Mutating a nanobody against a bacterial Glu/Leu/Phe/Val dehydrogenase

The target is a bacterial Glu/Leu/Phe/Val dehydrogenase, or a portion of one: MEIFNYMEKYNYEELVFFNDSKTGLKAITCIHSTKLGPSLGGTRLWNYKSESEAIEDVLRLARGMSLKSACAGLDLGGGKTVIIAAPKKLKAMNFSGGHTEDLLNL

The starting binder is a nanobody, numbered sequentially rather than by an antibody scheme: EVQLVESGGGVVQPGGSLRLSCAASGFIFSIAAMYWYRQAAGIERELIASIDDDGNTYYVDSVKGRFTISRDNSENTMYLQMNSLRAEDTGLYYCAAFVTNYGRRVGPSLYWGQGTLVTVSS

All structures and outcomes here are computed predictions, and none has been tested by experiment.

Q: Round 1 is p.Ala33Ser+p.Asp53Gly+p.Phe98Tyr+p.Gly107Ser. Binder Asp53 forms a salt bridge with target Lys80 and a hydrogen bond with the Gly42 backbone. Binder Phe98 rests on target Leu25, Ile83 and Pro87, while binder Ala33 and Gly107 graze target Thr43 and Phe18, respectively. Does the variant gain or lose affinity?

A: It is predicted to lose affinity, so the starting design remains the baseline, on which each round builds until a variant beats it. No reliable binding pose emerges to show which mutation is responsible.

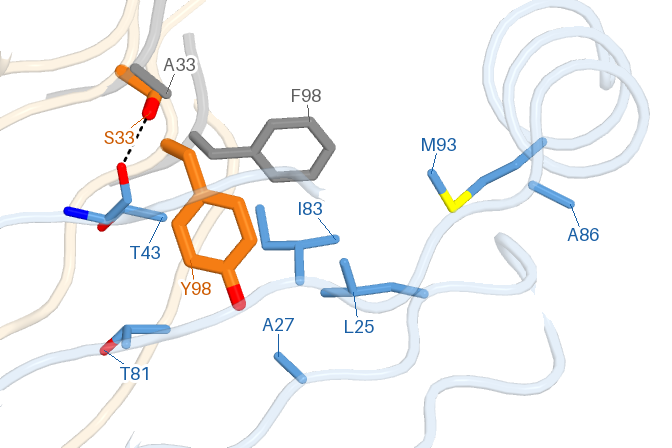
Mutations p.Phe98Tyr+p.Ala33Ser appear near target Leu25, Thr43 and Ile83, with old side chains gray, new ones orange and target residues blue. Throughout, dashed lines are the polar contacts of just the one model drawn; the text counts only contacts that most of the models share.

Q: Round 2 is p.Tyr35Ile+p.Asp54Trp+p.Tyr102Leu+p.Pro108Phe. Binder Tyr35 touches target Leu45, binder Asp54 pairs with target Lys80, and binder Pro108 lies against target Ala27 and Thr81. Binder Tyr102, in CDR3, hydrogen-bonds to target Gly41, Gly42 and Thr81. Is this bad news for binding?

A: Yes, predicted binding weakens, and the binder's placement becomes uncertain. Leucine lacks tyrosine's ring and hydroxyl, a plausible cost at position 102, though the other mutations may contribute.

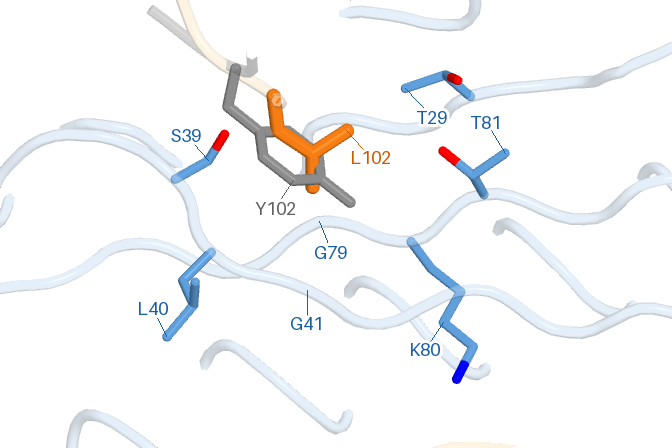
Mutation p.Tyr102Leu is shown among target Thr29, Gly41 and Thr81.

Q: Round 3 is p.Ala33Leu+p.Thr57Tyr. Binder Ala33, in CDR1, brushes target Thr43, and binder Thr57, in CDR2, has no lasting partner. What do you predict for target engagement?

A: Engagement is expected to weaken, and no dependable pose is found. Leucine may be too bulky so close to the target, but its effect is not isolated.

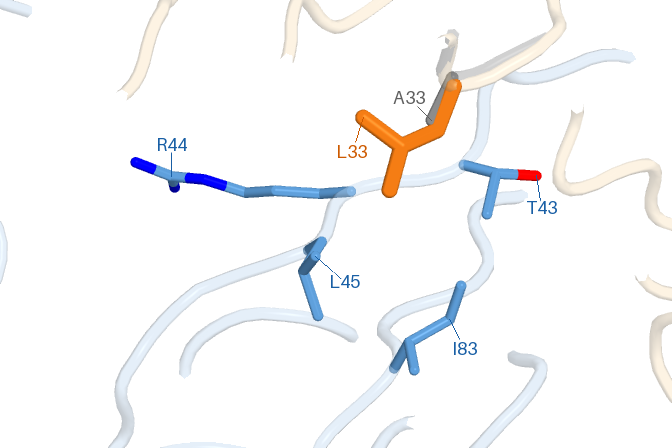
Mutation p.Ala33Leu is drawn beside target Thr43, Arg44 and Leu45.

Q: Round 4 is p.Phe98Tyr+p.Arg105Lys, both in CDR3. Binder Phe98 covers target Leu25, Ile83 and Pro87, and binder Arg105 forms a salt bridge with target Glu14. Is affinity gained or lost?

A: Neither; predicted affinity is about the same, and the baseline stays. In a shifted pose, binder Tyr98 covers the same patch, while binder Lys105 loses the salt bridge and only skims target His99. The patch seems to tolerate a hydroxyl, and the bridge looks dispensable.

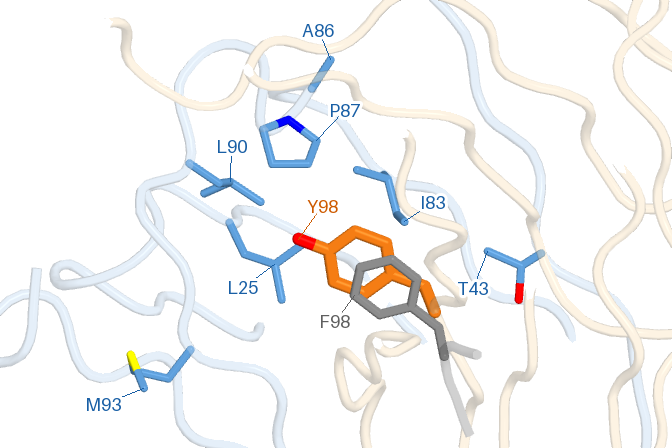
Mutation p.Phe98Tyr appears with target Leu25, Ile83 and Pro87.

Q: Round 5 is p.Asn56Leu+p.Val106Met. Binder Asn56, in CDR2, lightly touches target Arg44, as binder Val106, in CDR3, does target Phe18. May I ask whether this is bad news for binding?

A: It is neither good nor bad in the prediction, and neither mutation is kept. The pose moves, with binder Leu56 meeting target Arg44 and Trp46, and binder Met106 reaching target Leu104. Added contacts evidently need not improve a design.

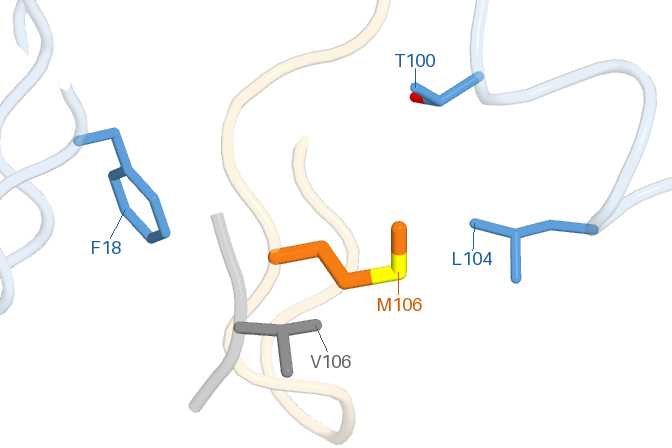
Mutation p.Val106Met is shown near target Phe18 and Leu104.

Q: Round 6 is p.Ala33Thr+p.Asp54Tyr+p.Asn56Phe+p.Thr100Leu. Binder Thr100 hydrogen-bonds to target Thr43, which binder Ala33 grazes. Binder Asp54 pairs with target Lys80, and binder Asn56 brushes target Arg44. What follows for engagement?

A: Modelled engagement is weaker, with no trustworthy pose. Every replacement is larger and two remove polar interactions, so crowding or lost bonds could be responsible.

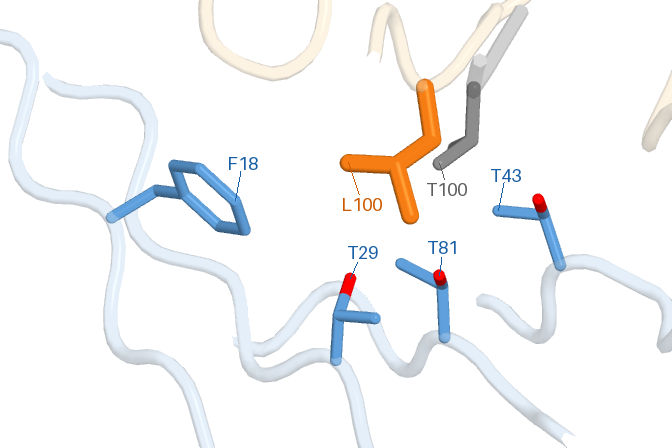
Mutation p.Thr100Leu is drawn with target Thr29, Thr43 and Thr81.

Q: Round 7 is p.Tyr35Ile+p.Thr57Arg. Binder Tyr35, in CDR1, leans on target Leu45, while binder Thr57 makes no persistent contact. Does affinity rise or fall?

A: Neither; computed affinity is roughly unchanged, so the baseline stands. Binder Ile35 only grazes target Leu25, and binder Arg57 finds no partner. The pose adjusts, gaining hydrogen bonds to target Thr43 but shedding some contacts of binder Tyr102, changes that may offset each other.

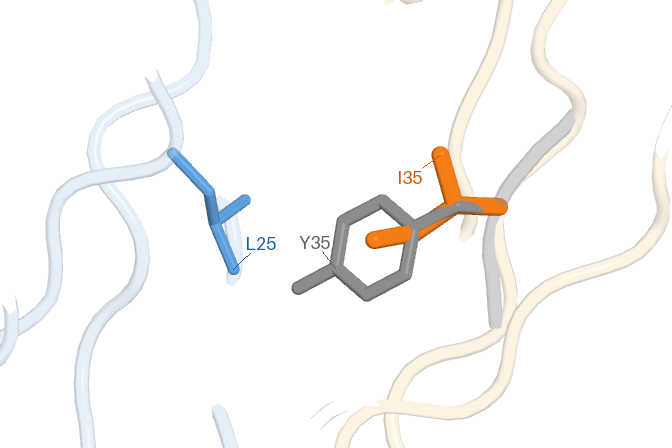
Mutation p.Tyr35Ile appears beside target Leu25.

Q: Round 8 is p.Tyr58Asn+p.Arg105His. Binder Tyr58, in CDR2, has no stable contact, and binder Arg105 pairs with target Glu14. Is this bad news for the binder?

A: It is neither good nor bad for predicted binding, and the mutations are dropped. The binder shifts, its Asn58 stays free, and its His105 skims target Glu14, Val16 and Phe18. Again the salt bridge appears optional.

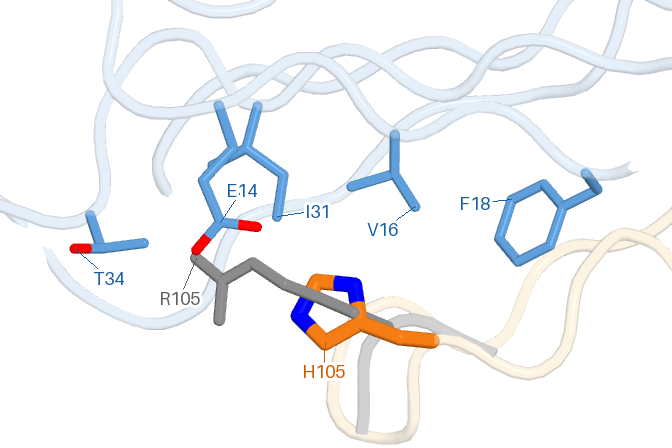
Mutation p.Arg105His is shown with target Glu14, Val16 and Phe18.

Q: Round 9 is p.Asp52Asn+p.Asp53Val+p.Thr57Ser, all in CDR2. Binder Asp52 lies against target Arg44, binder Asp53 bonds to target Gly42 and Lys80, and binder Thr57 is unengaged. How should engagement respond?

A: It is predicted to weaken, and the pose is unresolved. Valine's branched, nonpolar side chain may suit this stretch of target backbone poorly, although it does not arrive alone.

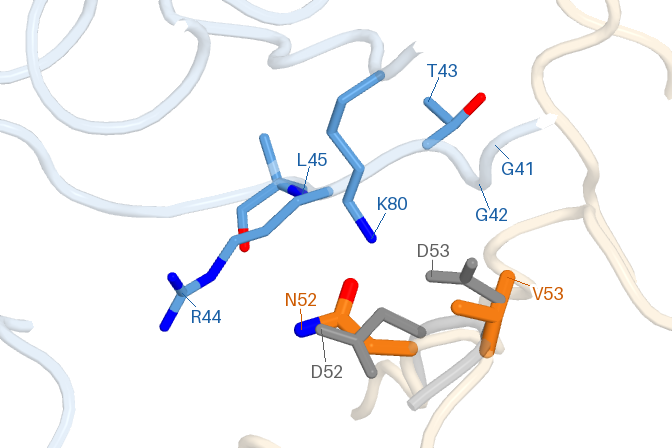
Mutations p.Asp52Asn+p.Asp53Val are drawn near target Gly42, Arg44 and Lys80.

Q: Round 10 is p.Asp53Lys+p.Pro108Ala. Binder Asp53 pairs with target Lys80, and binder Pro108, in CDR3, sits on target Ala27 and Thr81. Does the variant gain or lose affinity?

A: It loses predicted affinity and cannot be placed reliably. The new lysine may repel target Lys80, and alanine offers less surface for packing.

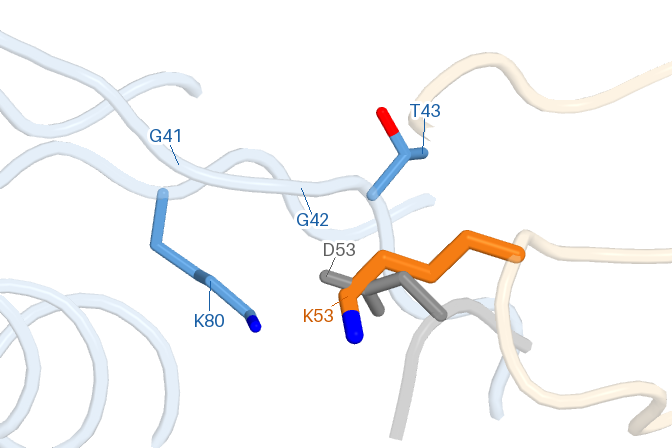
Mutation p.Asp53Lys appears with target Gly42, Thr43 and Lys80.

Q: Round 11 is p.Asp53Ser+p.Pro108Met. Binder Asp53 holds target Gly42 and Lys80, while binder Pro108 touches target Ala27 and Thr81. Would you call this bad news for binding?

A: No, predicted binding improves greatly, and this variant becomes the baseline. In a shifted pose, binder Ser53 gives up the salt bridge but hydrogen-bonds to the backbone of target Thr43. Binder Met108 lies against target Phe18, Ala27 and Leu104, with a backbone hydrogen bond to the last. Small, polar serine may let the backbones approach while flexible methionine fills a hydrophobic patch, but neither can be credited alone.

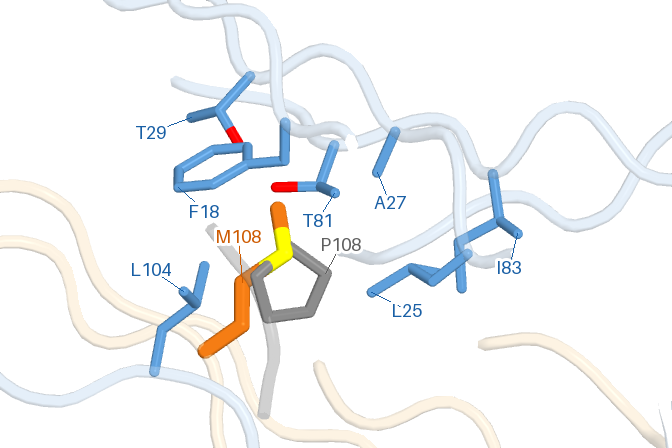
Mutation p.Pro108Met is shown among target Phe18, Ala27 and Leu104.

Q: Round 12 is p.Ile28Asn+p.Ala32Asn+p.Ser53Asn+p.Met108Leu. Binder Ile28 rests on target Leu40. Binder Ala32 grazes target Thr43, to which binder Ser53 bonds, and binder Met108 meets target Phe18, Ala27 and Leu104. What do you predict for engagement?

A: Computed engagement is far weaker. The new asparagines make only glancing contacts, and binder positions 31 and 53 lose their hydrogen bonds to target Thr43. Binder Leu108 still reaches target Phe18, so the disrupted backbone pairing seems the likelier cause.

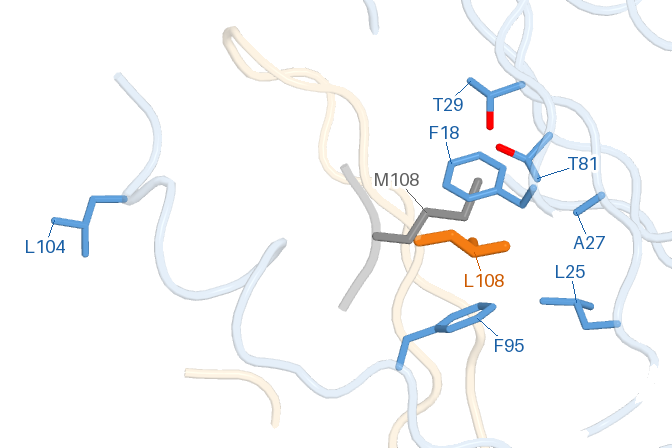
Mutation p.Met108Leu is drawn with target Phe18, Ala27 and Thr81.

Q: Round 13 is p.Ile28Leu+p.Ile31Leu+p.Asp52Thr. Binder Ile28 and Ile31, in CDR1, both touch target Leu40, and the latter runs along target Gly41 and Gly42 to bond with Thr43. Binder Asp52 contacts target Arg44 and Leu45. Is affinity gained or lost?

A: Predicted affinity drops sharply, and no convincing pose remains. Leucine is about as hydrophobic as isoleucine, so side-chain shape may matter here, though the threonine could also be responsible.

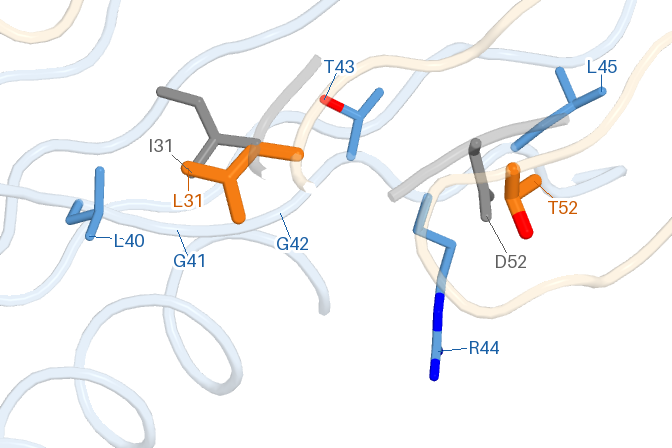
Mutations p.Ile31Leu+p.Asp52Thr appear along target Leu40 through Leu45.

Q: Round 14 is p.Tyr35Ile+p.Thr100Val+p.Gly107Ser. Binder Tyr35 touches target Leu45, binder Thr100 now hydrogen-bonds to target Thr81, and binder Gly107 has no regular partner. Is this bad news for binding?

A: No, predicted binding improves, and all three mutations enter the baseline. Binder Val100 nestles against target Thr81, while binder Ile35 and Ser107 make no lasting contact. Binder framework residues Arg45 and Leu47 gain backbone hydrogen bonds to target Leu90 and Lys88, respectively. Valine keeps threonine's shape without its hydroxyl, which may suit a sheltered site, but its contribution is not isolated.

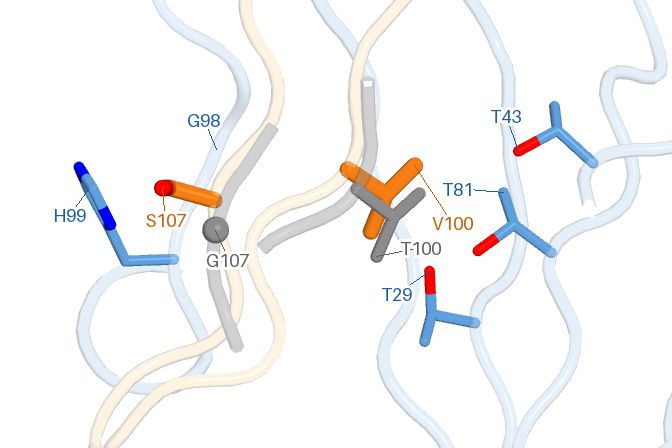
Mutations p.Thr100Val+p.Gly107Ser are shown with target Thr43, Thr81 and His99.

Q: Round 15 is p.Val100Trp+p.Tyr102Arg. Binder Val100 touches target Thr81, and binder Tyr102 hydrogen-bonds to that residue while lying among target Thr29, Ser39, Leu40 and Gly79. What happens to engagement?

A: It is predicted to be much weaker. The pose changes, with binder Trp100 taking over the tyrosine's site and binder Arg102 forming a salt bridge with target Glu14. These plentiful contacts do not explain the loss, though tyrosine may simply fit the site better.

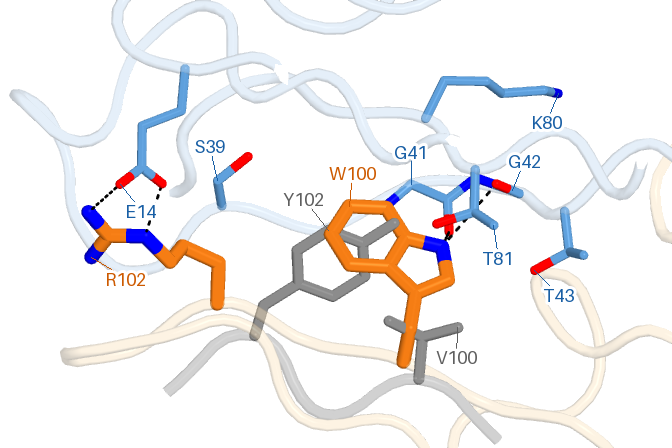
Mutations p.Val100Trp+p.Tyr102Arg are drawn near target Glu14, Gly41 and Thr81.

Q: Round 16 is p.Ile35Tyr+p.Asp52Gly+p.Tyr58Glu+p.Phe98Leu. Binder Ile35 is unengaged, and binder Asp52 touches target Arg44 and bonds to the Leu45 backbone. Binder Tyr58 grazes target Lys88, and binder Phe98 covers target Leu25 and Ile83. Does affinity rise or fall?

A: Predicted affinity rises, making this the baseline. The restored binder Tyr35 meets target Pro87, and binder Leu98 retains target Leu25 and Ile83. Binder Gly52 and Glu58 make only faint contacts, while binder Asn56 now bonds to the target Leu45 backbone. Smaller residues at 52 and 98 may give their neighbours room to settle, although the gain belongs to the whole set.

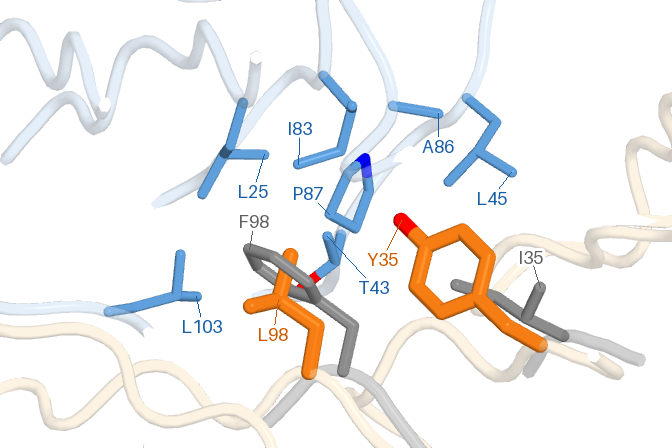
Mutations p.Phe98Leu+p.Ile35Tyr appear with target Leu25, Ile83 and Pro87.

Q: Round 17 is p.Gly52Asp+p.Ser53Asp+p.Leu98Phe+p.Met108Pro, restoring four starting residues. Binder Gly52 skims target Thr43 and Leu45, and binder Ser53 bonds to target Thr43. Binder Leu98 covers target Leu25 and Ile83, and binder Met108 covers target Phe18 and Ala27. Is this bad news for binding?

A: Yes, modelled binding is far weaker. The pose shifts, and binder Asp52 and Asp53 form salt bridges with target Arg44 and Lys80, but position 53 loses its bonds to target Thr43. Binder Phe98 leaves target Leu25, and binder Pro108 leaves target Ala27. Charge pairing seems a poor substitute for backbone bonds and close packing here.

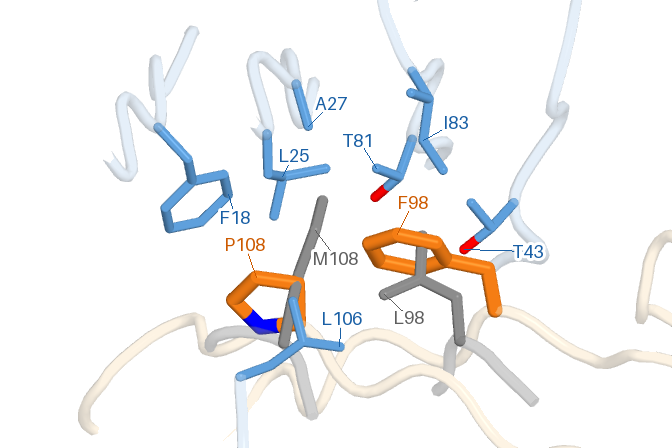
Mutations p.Met108Pro+p.Leu98Phe are shown near target Phe18, Ala27 and Ile83.

Q: Round 18 is p.Ile28Val+p.Ala32Asp+p.Ser50Thr. Binder Ile28 rests on target Leu40, while binder Ala32 and Ser50 brush target Thr43 and Leu45, respectively. What consequence do you expect for engagement?

A: Predicted engagement falls steeply. Binder Asp32 hydrogen-bonds to target Thr43 and binder Thr50 meets target Leu45, but the pose moves. Binder Val28 loses target Leu40, and binder Ile31 comes away from target Leu40, Gly41 and Gly42. The new contacts probably cannot repay that loss of CDR1 packing.

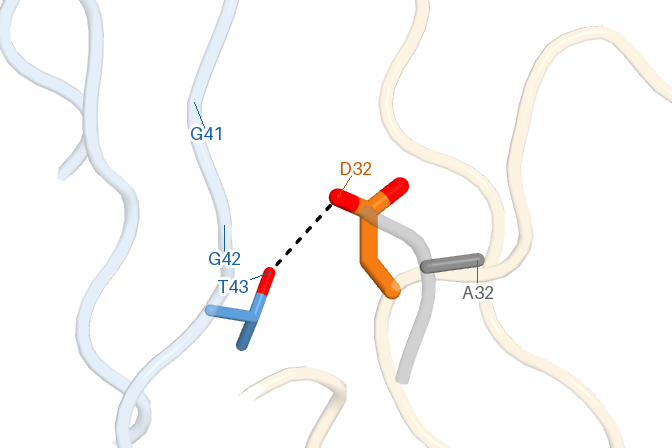
Mutation p.Ala32Asp is drawn beside target Gly41, Gly42 and Thr43.

The best design comes from round 16 and is predicted to bind far better than the start. It carries p.Asp52Gly+p.Asp53Ser+p.Tyr58Glu+p.Phe98Leu+p.Thr100Val+p.Gly107Ser+p.Pro108Met.

Its sequence is: EVQLVESGGGVVQPGGSLRLSCAASGFIFSIAAMYWYRQAAGIERELIASIGSDGNTEYVDSVKGRFTISRDNSENTMYLQMNSLRAEDTGLYYCAALVVNYGRRVSMSLYWGQGTLVTVSS

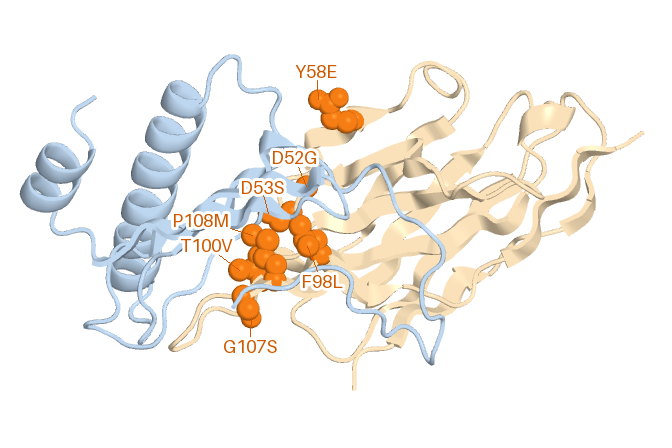
The whole final complex shows the target in pale blue and the binder in pale orange, with side chains that differ from the start as orange spheres.

What does this target want from a binder? The predictions favor a close fit along target Leu40 through Leu45. That means isoleucines at binder positions 28 and 31, alanines at 32 and 33, and a small, polar serine at 53, with the backbones of 31 and 53 bonded to target Thr43.

In the binder's CDR3, they favor Tyr102 for hydrogen bonds to target Gly41 and Thr81, alongside compact Val100. They also favor hydrophobic cover for the target's strands, with binder Leu98 on target Leu25 and Ile83, binder Val106 on target Val16 and Phe18, and binder Met108 on target Phe18 and Ala27. The binder's aromatic Tyr35, Tyr37 and Trp112 meet the target loop around Pro87 and Leu90.

Because the mutations come in groups, these preferences remain inferences. With that caution, the predictions favor avoiding bulk at binder positions 33 and 100, charge at 53, replacement of binder Tyr102, and salt bridges bought at the expense of backbone pairing.